Side-chain substitutions in a minibinder against adenosine 5'-phosphosulfate reductase

The target was bacterial adenosine 5'-phosphosulfate reductase, with the sequence: MLKELDLTTLNTALSTASPQEVIRWAVDTFGARLAMQSSMQKTACALMHMAAEICPEIEIIFVDTGVHFPETLALRDEYQQRFHLNIRTVAPKLTWEEQFAKYGRHLYLYDDEFDPPGYRECCRLRKEIPFLEAVQGRFDAVIGGLMRAEGGTRSRIDVVSPDPRLPGYKIYPLAHWSEEQVDAYIREHDLPVHPLYAHGYASIGCHTCTTPIREGEPKRAGRWRHIREAHPERYKDGLYCGINLEDRRPRGS

The starting minibinder had the sequence: SIKEKINKLKAELLKLIVGAEVETREKLMGEYKKLYYKVKKIEDEEEQLKKYEEFMERVKEILK

Predicted complex (target, then binder):
Amino acid sequence: MLKELDLTTLNTALSTASPQEVIRWAVDTFGARLAMQSSMQKTACALMHMAAEICPEIEIIFVDTGVHFPETLALRDEYQQRFHLNIRTVAPKLTWEEQFAKYGRHLYLYDDEFDPPGYRECCRLRKEIPFLEAVQGRFDAVIGGLMRAEGGTRSRIDVVSPDPRLPGYKIYPLAHWSEEQVDAYIREHDLPVHPLYAHGYASIGCHTCTTPIREGEPKRAGRWRHIREAHPERYKDGLYCGINLEDRRPRGS
Amino acid sequence: SIKEKINKLKAELLKLIVGAEVETREKLMGEYKKLYYKVKKIEDEEEQLKKYEEFMERVKEILK
Repeated sequence: MLKELDLTTLNTALSTASPQEVIRWAVDTFGARLAMQSSMQKTACALMHMAAEICPEIEIIFVDTGVHFPETLALRDEYQQRFHLNIRTVAPKLTWEEQFAKYGRHLYLYDDEFDPPGYRECCRLRKEIPFLEAVQGRFDAVIGGLMRAEGGTRSRIDVVSPDPRLPGYKIYPLAHWSEEQVDAYIREHDLPVHPLYAHGYASIGCHTCTTPIREGEPKRAGRWRHIREAHPERYKDGLYCGINLEDRRPRGS
Repeated sequence: SIKEKINKLKAELLKLIVGAEVETREKLMGEYKKLYYKVKKIEDEEEQLKKYEEFMERVKEILK
């Protein structure tokens, strides 16, 4: 039976806590029923290092979509080896080739009249379902790397919020950190980061749906660029996958 | 079928492109996506296949 939390009192107390204090609290509260989700981006790198120092037994769930950059997989392996982390790789039921054969098309290239659009169905099949199958019924809480500093729908996230899909809670230890604080942590501990950041990438997802950004563009301008540029009026406020509930509300449809 | 040939070619193209060094990979992926949107407007499946075959030959030459 999941323990019900007083989220108002808890978030007041945790809003001034360090990320390490939040992770310690989560370990003490949920024990073996605590997981971490990692995408191998900078925030995930900081969190994985903190987990290694606090409780290396935390199960870290990495969803291998089958279309990650090779550099992403290499970074996962480097973190597991260097910090002795408990990383569990999960994958969609269908390989990339099997999905392609089943649908007869590249779902990630479509935003047509389907509801949901093809690119969102691709993310559902390859990211959301494998993640939910890995956590549902097994964990009462999952740590993620969202920050308010990322803006948009993320600007008002709490450190702890309910997640009905578990059911349980999502925990964002970096919610109140700035990007500068993440960068400082990475420098202080000499942490490896995704090498594509040095090649003009600012937000990194699947190699099919991620490009470098151009001068003056926001960080996520490289995510689903092919869809956004084909339908700029529809997606003037950006595109998202559905793995984070905070991102799910479509805008400007 | 011609559709099956096109789908196999698309899958092979993705494998080849992702294996390239970073700058070449990004350029070829951009070109592939532009080709995809152009070709889907073509009604003749044999012409579609020809366009993908031409691109495959170009990709293989670049990555050789």

All structures and effects described here came from computation, not from experiment.

The first candidate carried Y36D and ranked lower than the starting design, which remained the parent sequence. Tyr36, in the binder's second helix, had packed against Leu109 and Tyr110 of the target and formed a hydrogen bond with the latter. The variant could not be placed reliably on the target, so any explanation is an inference, but a short, charged aspartate offers little surface to such hydrophobic neighbors.

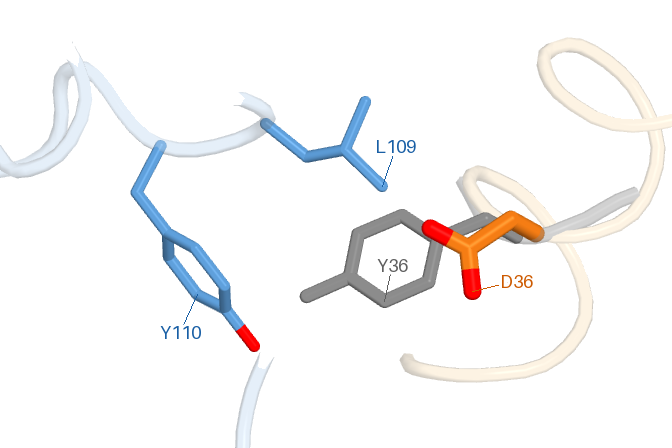
Y36D overlaid on the parent pose near target Leu109 and Tyr110, with the old side chain in gray, the new one in orange and target residues in blue. Throughout, dashed lines are the polar contacts of just the one model drawn; only those that persist from model to model count as bonds in the text.

Y36W was predicted to bind worse and gave no dependable model of the complex. Tryptophan is aromatic, but its larger double ring may not have fitted against target Leu109 and Tyr110 as the tyrosine had.

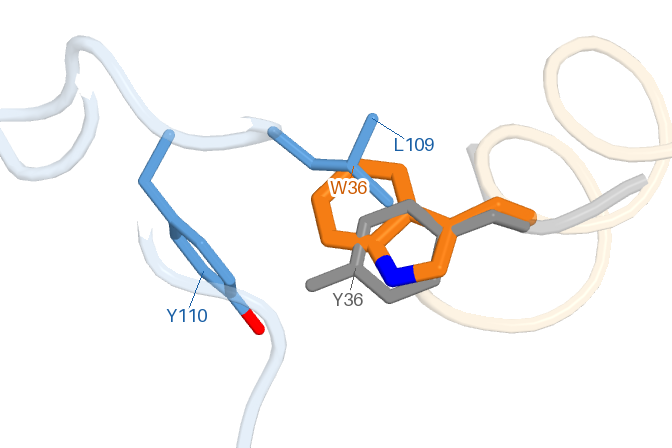
Y36W overlaid on the parent pose, beside target Leu109 and Tyr110.

In the binder's first helix, L14K was expected to reduce affinity. Leu14 had rested against target Trp96 and His207, whereas the lysine variant had no well-defined binding mode. Burying a charge against these rings probably cost more than it returned.

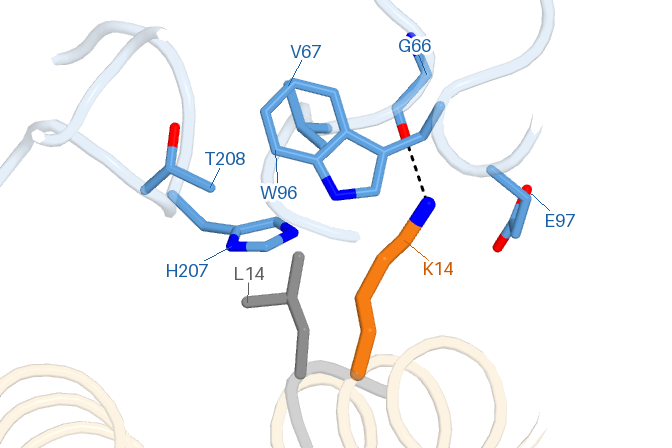
L14K among target residues including Trp96, Glu97 and His207.

A candidate combining A11M and Y32D was less likely to bind, by the model, and its position was uncertain. Ala11, in the first helix, had made no consistent contact, while Tyr32, in the second, had both packed against and hydrogen-bonded to target His106. Either the added bulk of methionine or the loss of the ring could have been responsible.

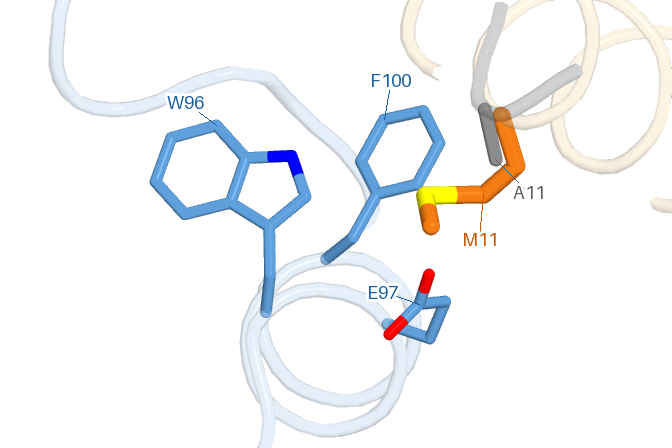
A11M overlaid on the parent pose, near target Trp96, Glu97 and Phe100.

The conservative substitution V22L ranked lower. Val22, early in the second helix, had lain against target Leu196 and His199, and no reliable arrangement emerged with leucine. Since both side chains are hydrophobic, the extra length may have been the difficulty.

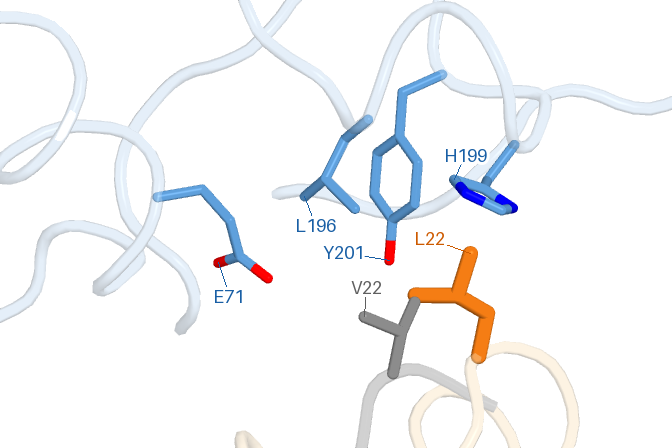
V22L with target Glu71, Leu196, His199 and Tyr201.

R25M together with Y37W was expected to give a weaker binder. In the second helix, Arg25 had packed on target Phe69 and formed a salt bridge with Glu71, and Tyr37 had donated a hydrogen bond to the backbone of target Leu109. Methionine cannot form a salt bridge, and tryptophan holds its donor in a different place. The complex was poorly defined, and the two effects could not be separated.

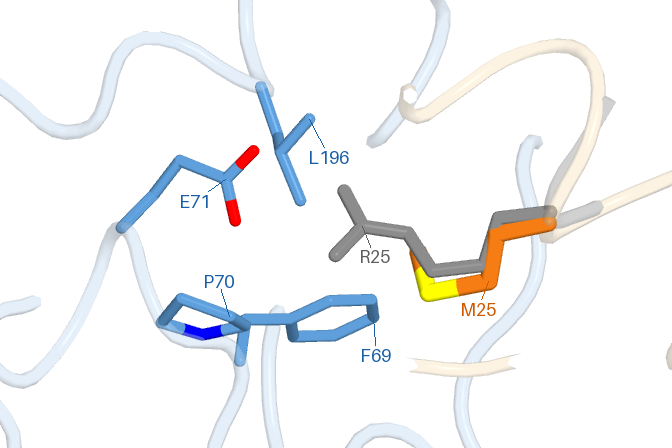
R25M overlaid on the parent pose, near target Phe69, Pro70, Glu71 and Leu196.

With Y36I, the binder was predicted to bind worse and could not be positioned with confidence. Isoleucine is hydrophobic, but it is short and branches near the backbone, so it may not have covered target Leu109 and Tyr110 as the ring had.

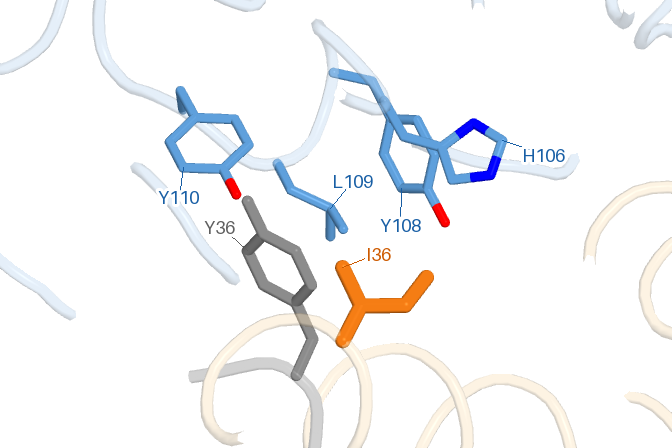
Y36I with target His106, Tyr108, Leu109 and Tyr110.

The Y36L candidate ranked lower and also lacked a trustworthy pose. Leucine suits a helix well, which suggested that hydrophobicity and helix preference were not enough to replace the binder's tyrosine against target Leu109 and Tyr110.

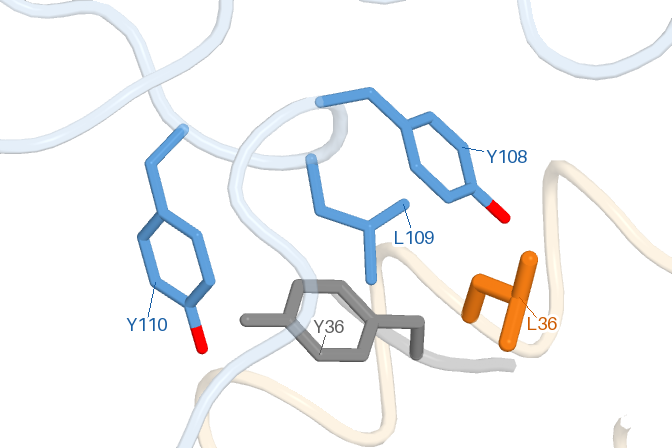
Y36L with target Tyr108, Leu109 and Tyr110.

N7Y, in the first helix, was expected to reduce affinity. Asn7 had packed against target Phe100. A tyrosine might in principle stack on that ring, but the model found no convincing placement, perhaps because there was too little room.

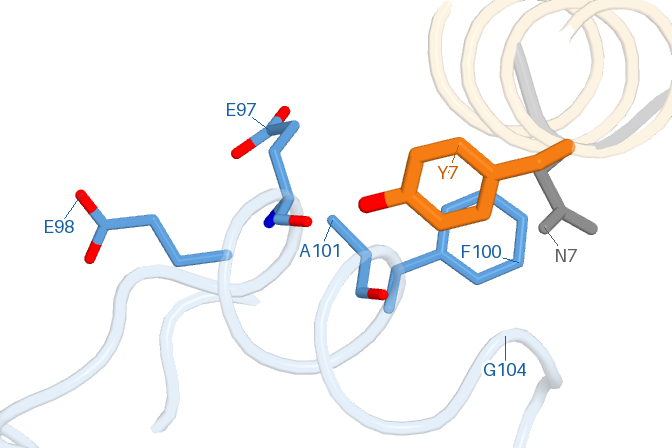
N7Y overlaid on the parent pose, near target residues including Glu97, Phe100 and Ala101.

The pair V18Y and E26W made binding less likely, by the model, and left the pose unresolved. Val18, in the first helix, had fitted against target Pro70 and His207. Glu26, in the second, had hydrogen-bonded to target Tyr201 and touched Pro212. Either large ring could have crowded the interface, and tryptophan also removed a hydrogen-bond acceptor.

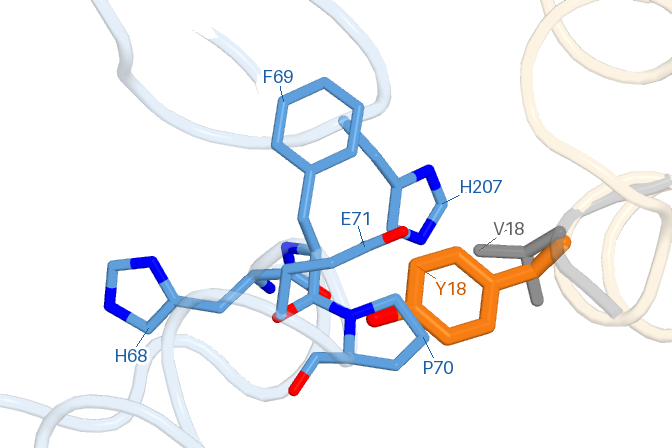
V18Y overlaid on the parent pose, near target residues including Phe69, Pro70 and His207.

K10E with R25D was predicted to bind worse, with no settled binding mode. Lys10, in the first helix, had lain against target Phe100 and His106, and Arg25 had paired with target Glu71. Aspartate at position 25 would face a like charge, a plausible penalty, although the charge reversal at position 10 may have contributed. None of the candidates so far had displaced the starting design.

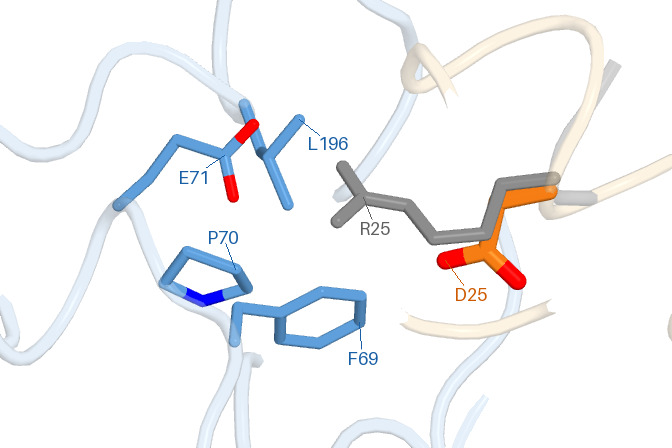
R25D overlaid on the parent pose, near target Phe69, Pro70, Glu71 and Leu196.

The candidate carrying K27R and Y36F ranked far higher and became the parent sequence. Position 27, in the second helix, made no consistent target contact as either lysine or arginine. Phe36 kept the packing against target Leu109 and Tyr110 while giving up the hydrogen bond. Elsewhere, binder Met29 came to rest on target Thr208, Lys10 left target Phe100, and Tyr32 lost its hold on target His106. Taken with the earlier variants, this suggested that position 36 needed a flat, six-membered ring more than a hydroxyl. Neither substitution was tested alone, however, and the contacts did not account for the size of the gain.

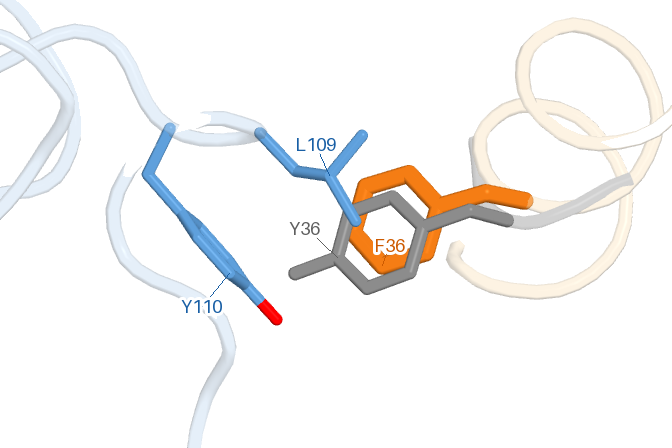
Y36F with target Leu109 and Tyr110.

Introducing M29Y and K33L into this parent sequence was expected to give a much weaker binder, and neither was kept. In the second helix, Met29 had packed on target Thr208, while Lys33 had hydrogen-bonded to that residue's backbone and lain against His226. The variant had no credible pose. Leucine cannot supply the hydrogen bond, and a rigid tyrosine may not fit where a flexible methionine did, so either could have caused the drop.

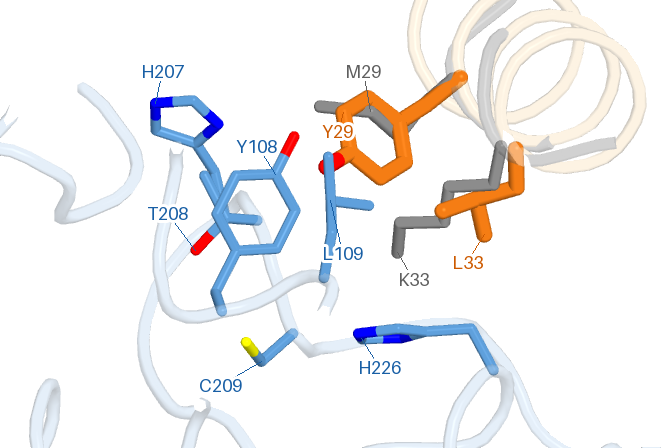
M29Y and K33L overlaid on the parent pose, near target residues including Tyr108, Thr208 and His226.

V22P was predicted to bind far better and was carried forward. Like valine, Pro22 packed against target Leu196 and His199, and the neighboring binder residue, Glu23, gained a hydrogen bond to His199. Proline disrupts the middle of a helix but is often well suited to its first turn. It may have steadied the start of the second helix while staying compact, as the longer leucine had not.

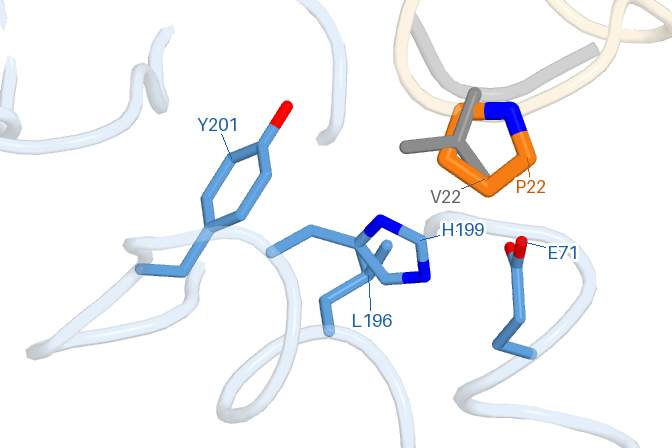
V22P with target Glu71, Leu196, His199 and Tyr201.

Added to the proline-containing parent sequence, A11N was expected to enhance affinity and was retained. Ala11 had only grazed target His106, whereas Asn11 hydrogen-bonded to it and packed against Phe100. A short amide apparently had the reach and polarity to engage both. The earlier methionine here had been paired with Y32D and so offered no clean comparison.

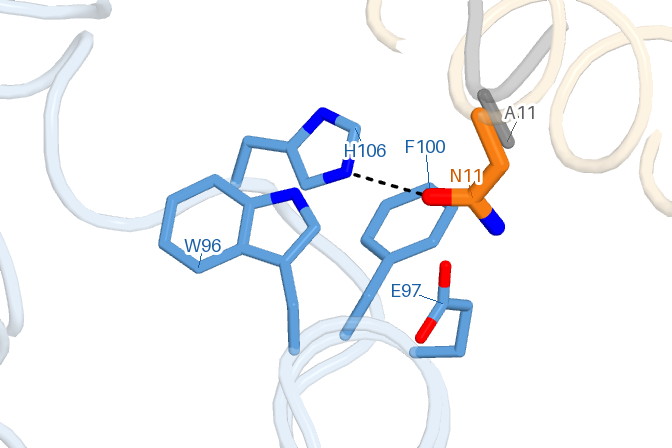
A11N with target Trp96, Glu97, Phe100 and His106.

This candidate was the best overall. It carried A11N, V22P, K27R and Y36F, had a confidently modelled interface and ranked far higher than the starting design. Its sequence was: SIKEKINKLKNELLKLIVGAEPETRERLMGEYKKLFYKVKKIEDEEEQLKKYEEFMERVKEILK

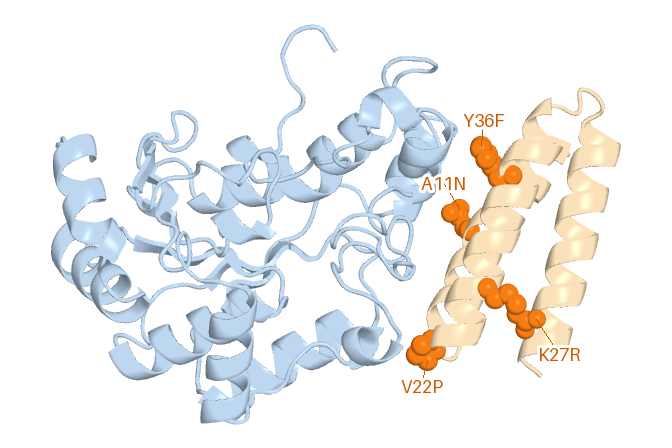
The whole final complex, with the target in pale blue, the binder in pale orange and the side chains that differ from the start as orange spheres.

Along the binder's first helix, the predictions favored side chains of modest size against the target's rings: Asn7 and Asn11 at Phe100, with Asn11 also bonding to His106, Leu14 at Trp96, and Val18 at Pro70 and His207. Binder Lys15 added a salt bridge to target Glu97.

In the second helix, they favored a compact proline at position 22 against target Leu196 and His199, and a flat ring at position 36, with phenylalanine in the best design, against target Leu109 and Tyr110. That design also placed Glu23 at target His199, Glu26 at Pro212 and Met29 at Tyr108 and Thr208. Binder Arg25 and Lys40 paired with target Glu71 and Asp115, while Lys33 and Tyr37 donated hydrogen bonds to the target backbone at Thr208 and Leu109, respectively, and both lay against His226.

The predictions disfavored tyrosine at binder position 7, lysine at 14, leucine at 22, and aspartate, tryptophan or branched aliphatic residues at 36. Candidates that removed the positive charge at 25 or 33, or put large rings at 18, 26, 29 or 37, also ranked lower, although these substitutions were only tested in pairs. Overall, the model favored close shape matching and well-placed polar groups over added hydrophobic bulk.